Researcher: The target is an Asp23/Gls24 family envelope stress response protein from Coprothermobacter, possibly just one domain of it: MKIRIKAKAIAQYLSKVIKSCYGITSVPKSSLKDYASGLVGLYAYDEGVLVRIKDNVVYATVHVVVDPLSPIAAIVKNLRESLDYAFKKLLIKDYEVDVKIHVAKERA

The starting design is a 64-residue minibinder: MSTVEVEVRVANPNDEEFRRFEPVLRELLREARRSSGSEGSRSRFRVRMFFPNGGYFEVIIEYN

Folding the sequences together gives this model.
């Protein structure tokens, strides 16, 4: 099956999915460099998500922040399952996800 | 056919962070080994956990 969804739409959908995941305390914005890469057409982006489509494969980079005192492994498992389900809903069968989990600094 | 390949890398290790978060890494590996790939799908799932002091774990999971 060929991918007919634009990368920006995928990024917008995935951003909403990760923001609704249990245990995700925030979603950092893309860096200015990642944003500039999107301006030259290399990536589509939304809050916490960069997407590129190449050779009918979707490549997604996802950034989330988690609390160090949270059940991080359970959060990551739920995030993976949510992302896998999101791609299933979009009818995307070939994808690679790079999840960058930033453990928040402890207060005090 | 579903197979799961897992590769683990530790970069810029900090012994204190490794000891503290090693149980999280072990649980991630346990869950990855229980998982199976979706029928008719191929995916790779890389997780990198970045700690405040600059170290990270990297887990690469491939479902076939």
């Amino acid at each position: 099956m060929k991918i007919r969804i634009k990368a920006k739409a995928i990024a917008q959908y995935l951003s909403k999915v990760i923001k609704s995941c249990y245990g995700i305390t925030s979603v950092p914005k893309s860096s200015l460099k990642d944003y500039a890469s999107g301006l030259v057409g290399l990536y589509a982006y939304d809050e916490g998500v960069l997407v590129r489509i190449k050779d009918n494969v979707v490549y997604a980079t996802v950034h989330v922040v988690v609390d160090p005192l949270s059940p991080i492994a359970a959060i990551v498992k739920n995030l993976r399952e949510s992302l896998d389900y999101a791609f299933k809903k979009l009818l995307i069968k070939d994808y690679e996800v790079d999840v960058k989990i930033h453990v928040a600094k402890e207060r005090a | 056919m579903s197979t799961v390949e897992v590769e683990v890398r530790v970069a810029n290790p900090n012994d204190e962070e490794f000891r503290r978060f090693e149980p999280v890494l072990r649980e991630l590996l346990r869950e990855a080994r229980r998982s199976s790939g979706s029928e008719g799908s191929r995916s790779r799932f890389r997780v990198r956990m970045f700690f405040p002091n600059g170290g990270y774990f990297e887990v690469i999971i491939e479902y076939n």

Where do they meet?

Modeller: The binder's second strand pairs with the target's strand from Tyr95 to Val103, backbone to backbone. The binder's first helix lies against the target's helix bearing Ile72, Ala73, Val76, Lys77 and Arg80. Every structure and outcome here is a computed prediction, not an experimental measurement.

Researcher: The starting design is the current lead. Round one is Arg44Gln. The binder's Arg44 pairs through its backbone with the target's Tyr95 and Val97, and forms a salt bridge with Glu96. What happens?

Modeller: That is expected to hurt, and the variant has no reliable placement. Glutamine can make the same backbone bonds, so the loss may lie in arginine's charge or reach beside Glu96.

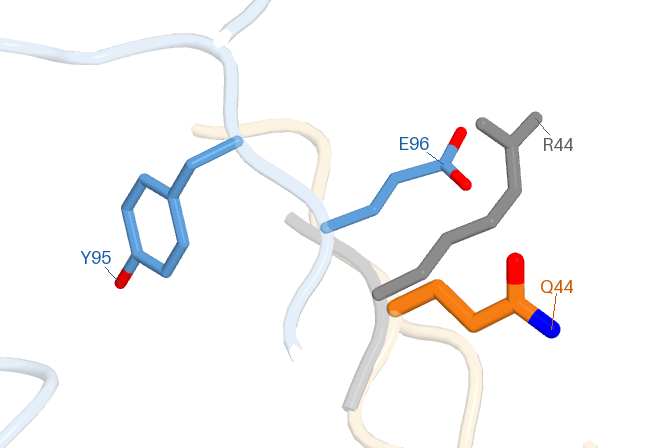
Arg44Gln near the target's Tyr95 and Glu96, with the old side chain gray, the new one orange and target residues blue. These views use one predicted model apiece and draw its polar contacts as dashes; the text goes by what most predictions agree on, which may be fewer bonds.

Researcher: Next, Arg20Tyr with Arg46Met. The binder's Arg20 forms a salt bridge with the target's Glu106, while Arg46 pairs with Val97 and Val99 and rests against Asp98.

Modeller: The pair is predicted to be very harmful, leaving the binding geometry uncertain. Both replacements remove a positive charge near an acidic target residue, but their effects can't be separated.

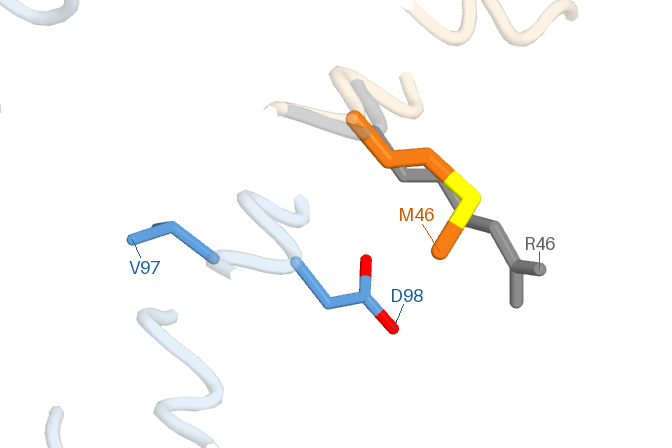
Arg46Met with the target's Val97 and Asp98.

Researcher: What about Arg48Tyr? The binder's Arg48 makes backbone hydrogen bonds with the target's Val99 and Ile101.

Modeller: It is predicted to be harmless, with no gain, so the lead stays. Tyrosine keeps those bonds and lies against the target's Asp98 and Lys100, while the binder's Phe21 loses touch with Ile72. The backbone probably does most of the work at this position.

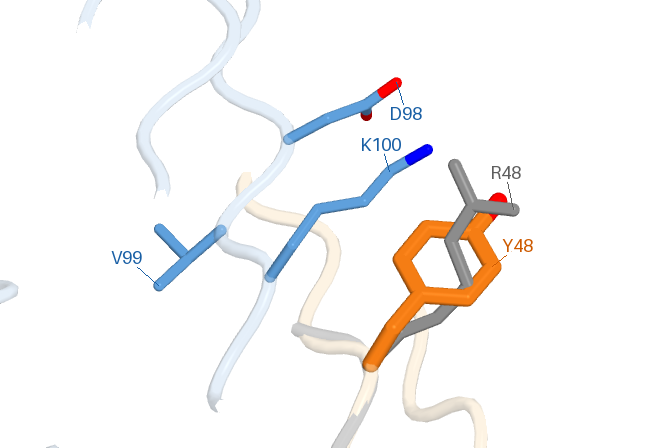
Arg48Tyr among the target's Asp98, Val99 and Lys100.

Researcher: Then Phe45Leu. The binder's Phe45 nestles among the target's Arg80, Leu83, Val97 and Val99.

Modeller: By the model, this variant is less likely to bind, and its position is unresolved. Leucine is hydrophobic too, but smaller, and may not fill the space between the target's helix and strand as the flat ring does.

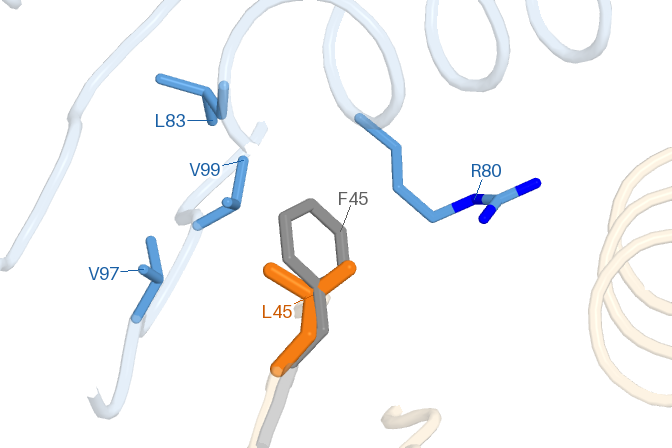
Phe45Leu with the target's Arg80, Leu83, Val97 and Val99.

Researcher: On the binder's helix, Glu27 touches the target's Ala73 and Glu31 touches Lys77. What do Glu27Arg and Glu31Phe do together?

Modeller: They are expected to make little difference and aren't kept. Arg27 still meets Ala73, and Phe31 lies against Ala73 and Lys77. The binder's Ser41 gains a hydrogen bond to the backbone of Lys93, while Phe21 leaves Ile72. This stretch of helix seems to accept quite varied chemistry.

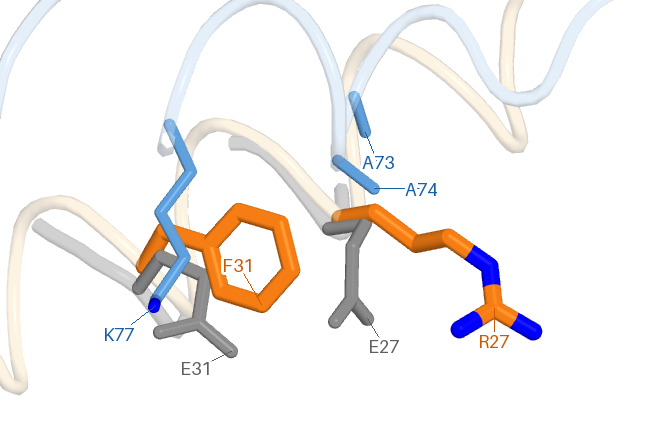
Glu31Phe and Glu27Arg opposite the target's Ala73, Ala74 and Lys77.

Researcher: Now Ser43Gly with Phe45Pro. The binder's Ser43 sits against the target's Tyr95, and Phe45 occupies the hollow beside Val97 and Val99.

Modeller: The combination is expected to hurt, and no dependable arrangement emerges. Besides losing the ring, the strand may be destabilized: glycine is very flexible, and proline lacks the backbone NH that sheets rely on. Either could contribute.

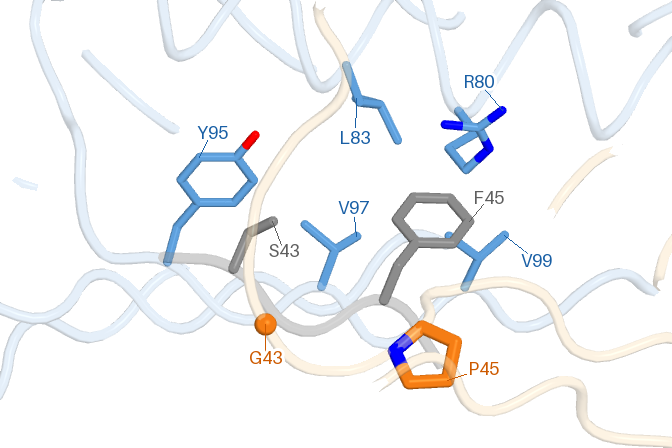
Phe45Pro and Ser43Gly, laid onto the earlier design's pose, with the target's Arg80, Leu83, Tyr95, Val97 and Val99.

Researcher: How about Arg48Phe and Pro52Asp? The binder's Arg48 pairs with the target's Val99 and Ile101, and Pro52, in the loop after the strand, touches Lys105.

Modeller: These are predicted to be harmful, with the docking left in doubt. Since tyrosine is tolerated at 48, I suspect the loss of proline, which may hold the loop in shape. Neither replacement is isolated, though.

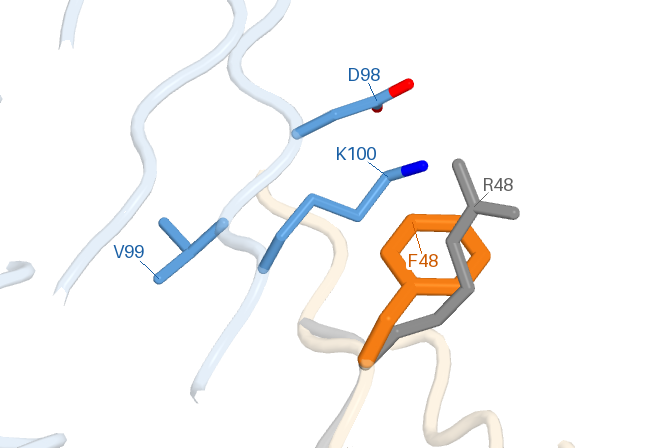
Arg48Phe beside the target's Asp98, Val99 and Lys100.

Researcher: Take Ser41Asp with Pro52Trp. These binder positions flank the pairing strand, with Ser41 against the target's Lys93 and Pro52 against Lys105.

Modeller: Binding becomes less likely, by the model, and the complex is poorly defined. Aspartate near a lysine might seem attractive, but it brings no net benefit here. Losing proline is again a possible cause, as is tryptophan's bulk or the change at 41.

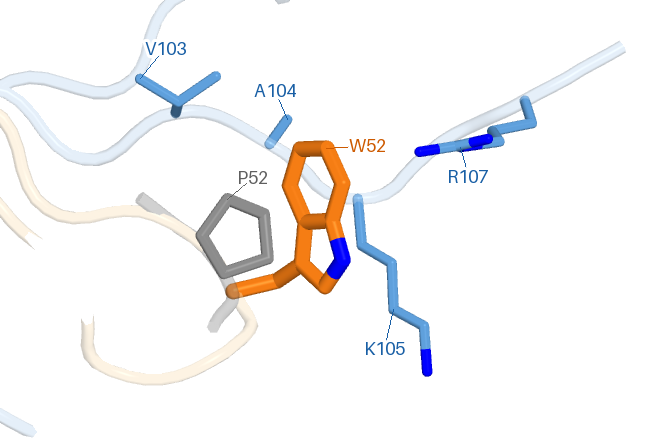
Pro52Trp near the target's Val103, Ala104, Lys105 and Arg107.

Researcher: Next come Pro13Leu and Val24Ala. The binder's Pro13 has no lasting contact with the target, while Val24 touches Ile72 and Ala73.

Modeller: Both together are predicted to be harmless, without displacing the lead. Leu13 stays off the interface, Ala24 still reaches Ile72 and Ala73, and the binder's Arg48 comes against Lys100. A smaller hydrophobic group apparently suffices at 24.

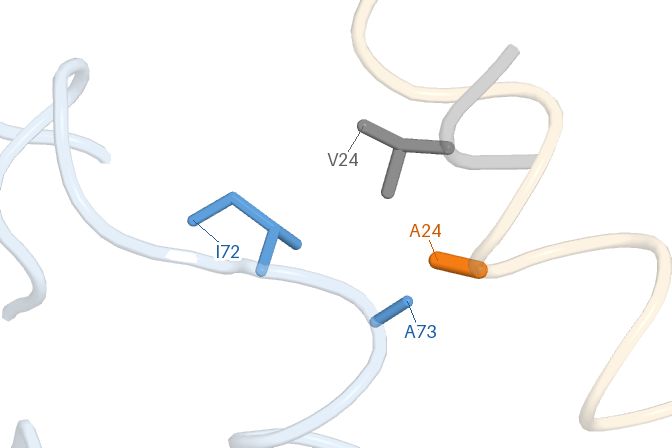
Val24Ala facing the target's Ile72 and Ala73.

Researcher: And Arg44His, at the binder residue that pairs with the target's Tyr95 and Val97 and bridges to Glu96?

Modeller: It is expected to hurt, and the binder can't be placed with confidence. Histidine is shorter than arginine and mostly uncharged at neutral pH. As with glutamine, polarity alone seems a poor substitute for a long positive side chain.

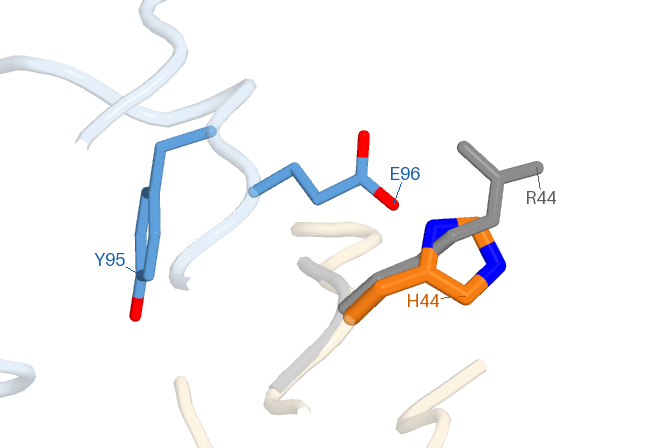
Arg44His with the target's Tyr95 and Glu96.

Researcher: Now Val24Ala is paired with Glu31Gln. In the current lead, Val24 meets the target's Ile72 and Ala73, and Glu31 meets Lys77.

Modeller: The design is about as likely to bind, by the model, so neither is adopted. Ala24 keeps only Ala73, and Gln31 stays against Lys77. The binder's Ser35 loses its hydrogen bond to Arg80, and Val47 parts from Val76, which suggests those contacts are dispensable.

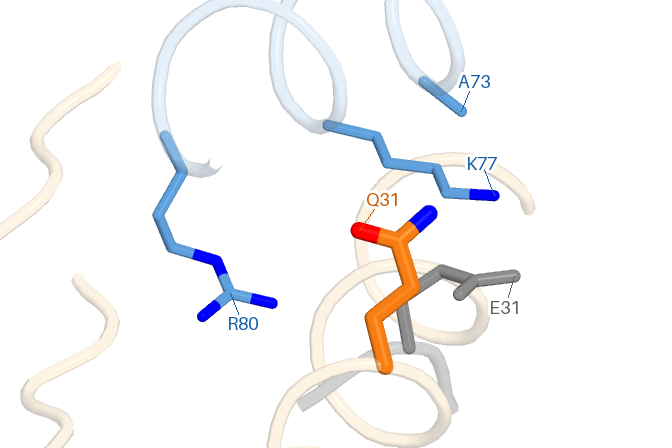
Glu31Gln near the target's Ala73, Lys77 and Arg80.

Researcher: What of Phe45Leu with Arg46Glu? The binder's Phe45 contacts the target's Arg80, Leu83, Val97 and Val99, and Arg46 lies against Asp98.

Modeller: This is expected to hurt badly, and no trustworthy pose results. The drop exceeds that for Phe45Leu alone, so Arg46Glu appears to add to the damage, plausibly by putting a negative charge beside Asp98.

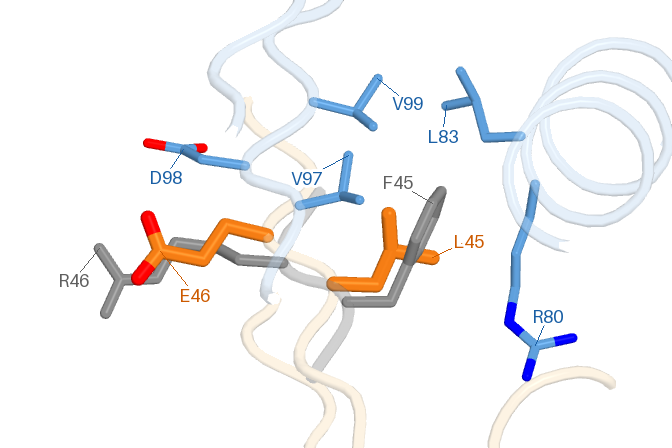
Phe45Leu and Arg46Glu with the target's Arg80, Leu83, Val97, Asp98 and Val99.

Researcher: Then Arg20Lys with Glu31Gln, where the binder's Arg20 bridges to the target's Glu106 and Glu31 touches Lys77.

Modeller: They are predicted to be harmless, and the lead is unchanged. Lys20 preserves the salt bridge, as its charge would suggest. Gln31 stays against Lys77 and adds a hydrogen bond to the backbone of Ala73, while the binder's Tyr63 loses one to Arg80. These small shifts may cancel.

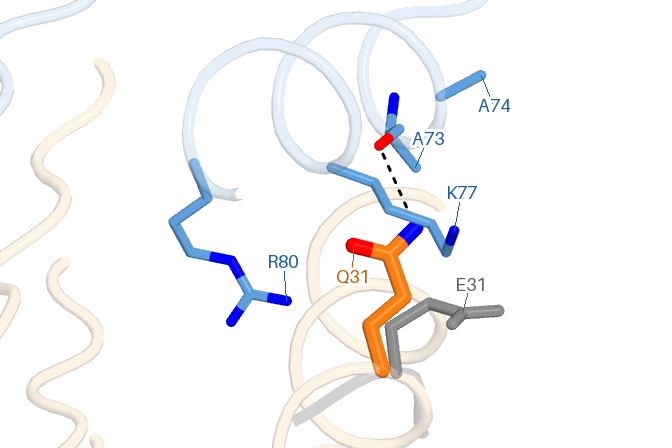
Glu31Gln with the target's Ala73, Ala74, Lys77 and Arg80.

Researcher: Consider Arg44Gln with Arg46Ala. These binder arginines lie along the paired strands, next to the target's Glu96 and Asp98 respectively.

Modeller: The model makes this variant less likely to bind and leaves its placement uncertain. Both acids lose a positive neighbour. Still, Arg44Gln alone falls in the same range, so this says little about alanine at 46.

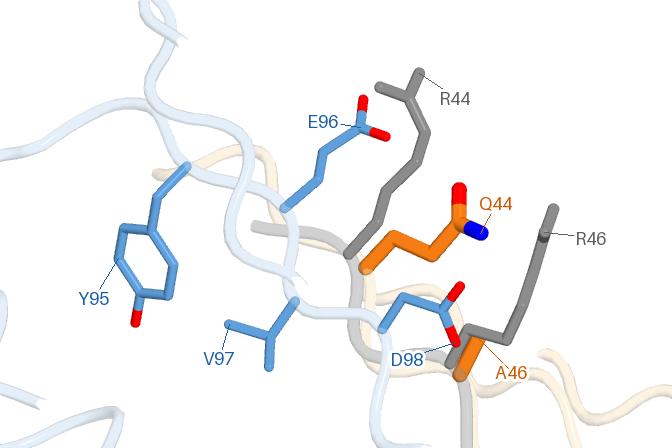
Arg44Gln and Arg46Ala along the target's Tyr95, Glu96, Val97 and Asp98.

Researcher: What about Arg20Gln by itself? It replaces the binder's salt-bridge partner for the target's Glu106.

Modeller: It is expected to help, and this variant becomes the current lead. Gln20 trades the salt bridge for a hydrogen bond to the backbone of the target's Pro68. Along the binder's helix, Val24 gains Val76, Glu27 moves from Ala73 to Lys77, Glu31 leaves Lys77 and Phe21 leaves Ile72. Arg48 also comes against Lys100. A shorter, neutral side chain may let the helix settle more comfortably.

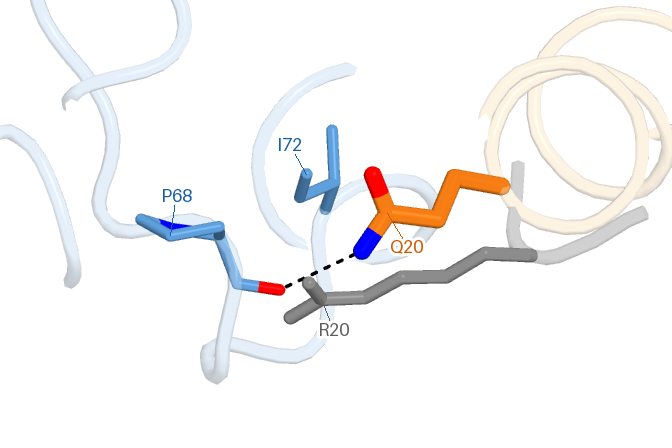
Arg20Gln near the target's Pro68 and Ile72, with the old binder laid onto the new pose.

Researcher: From that lead, Pro23Arg and Phe50Leu. The binder's Pro23 only grazes the target's Ala73. Phe50 lies over Lys100 and His102, and its backbone pairs with Ile101 and Val103.

Modeller: The prediction is that they are severely harmful, with no clear docking. Leucine may cover Lys100 and His102 less well than a ring does. But arginine at 23 adds bulk and charge near the target's helix, so the blame can't be assigned.

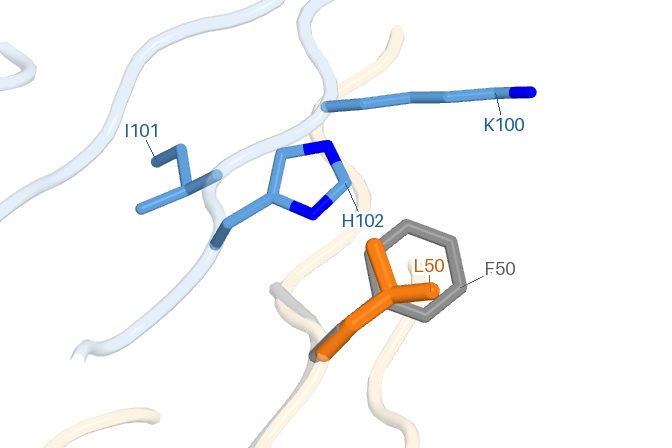
Phe50Leu with the target's Lys100, Ile101 and His102.

Researcher: Now Glu31Gln with Ser43His. In the current lead, Glu31 rests against the target's Arg80, close to the like-charged Glu81 and Asp84. Ser43 touches Tyr95.

Modeller: This design is more likely to bind, by the model, and both replacements carry forward. Gln31 stays against Arg80 and hydrogen bonds to it, His43 lies against Tyr95, and the binder's Ser41 gains a bond to the backbone of Lys93. Glutamine may relieve repulsion, and histidine may give Tyr95 a broader surface. The earlier Glu31Gln combinations show no gain, so the benefit could come from histidine or from the new surroundings of position 31.

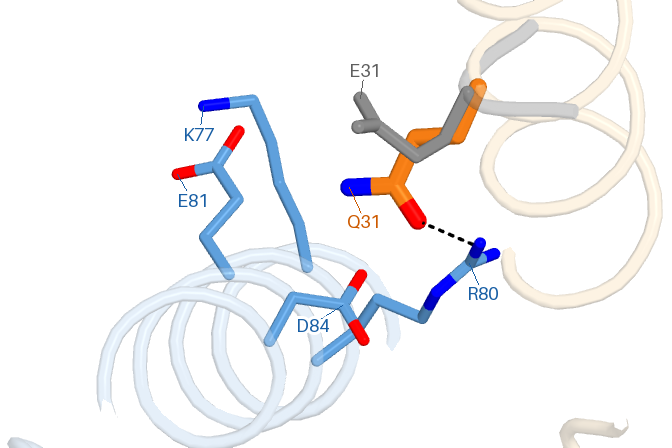
Glu31Gln among the target's Lys77, Arg80, Glu81 and Asp84.

Researcher: Next, Gln20Leu and Arg34Lys. The binder's Gln20 hydrogen bonds to the target's Pro68 backbone, and Arg34 has no consistent target contact.

Modeller: They are expected neither to help nor to hurt, so the lead stands. Leu20 just brushes Pro68, and Lys34 stays clear of the target. The hydrogen bond thus looks unnecessary, and glutamine's earlier benefit may owe more to removing arginine's length or charge.

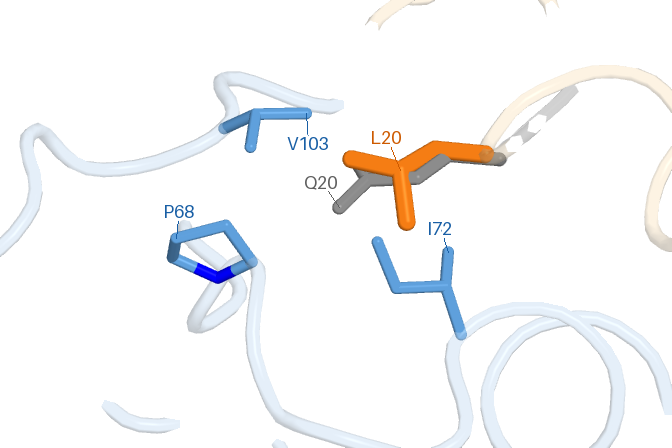
Gln20Leu near the target's Pro68, Ile72 and Val103.

Researcher: What about Glu7Thr and Glu62Asp? They sit on the binder's first and third strands, and neither keeps up a contact with the target.

Modeller: The pair is predicted to be helpful and joins the current lead. Neither new residue makes steady contact either. The binder's Arg30 is no longer close to the like-charged Lys77, but Arg44 loses its salt bridge with Glu96 while still lying against it. The contacts don't explain the gain, though threonine suits strands and might steady the binder's own sheet.

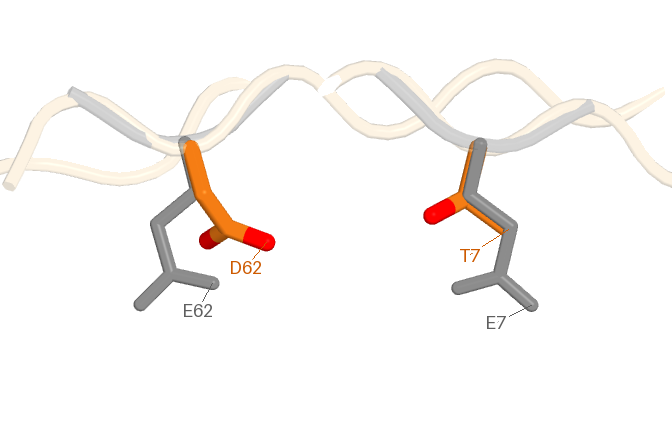
Glu7Thr and Glu62Asp, with no target residue close enough to be drawn.

Researcher: Which design comes out best overall?

Modeller: The one carrying Glu7Thr, Arg20Gln, Glu31Gln, Ser43His and Glu62Asp. By the model, it is far more likely to bind than the start, and its interface is confidently predicted. Its sequence is: MSTVEVTVRVANPNDEEFRQFEPVLRELLRQARRSSGSEGSRHRFRVRMFFPNGGYFEVIIDYN

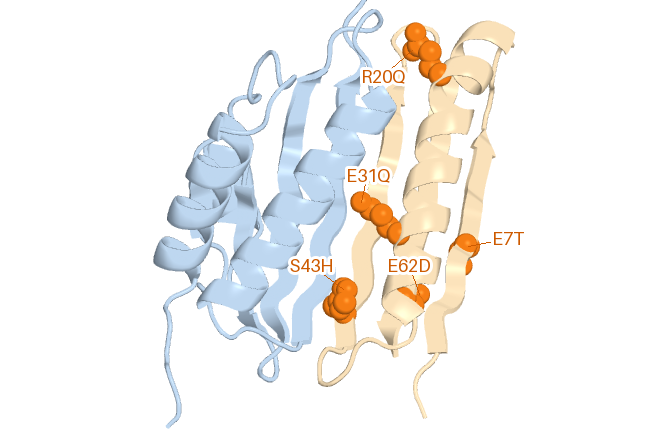
The whole final complex, with the target pale blue, the binder pale orange and side chains that differ from the start as orange spheres.

Researcher: So what does this target want from a binder?

Modeller: The predictions favor an unbroken strand, binder residues 42 to 50, paired with the target from Lys93 to Val103. They favor phenylalanine at 45, against Arg80, Val97 and Val99, and arginines at 44 and 46, beside Glu96 and Asp98. Arg46 forms a salt bridge with Asp98 in the best design, while Arg44 does without one, so its reach may matter as well as its charge. Position 48 also accepts tyrosine. His43 against Tyr95, Phe50 over Lys100 and His102, and Pro52 by Lys105 look worth keeping, though the evidence comes only from paired replacements.

On the binder's helix, the predictions favor hydrophobic residues at 24 and 28 facing the patch around the target's Val76, neutral glutamine or leucine at 20 near Pro68, and glutamine at 31 beside Arg80. They argue against shrinking Phe45, shortening and neutralizing Arg44, or placing an acid at 46, and, less directly, against glycine or proline within the pairing strand.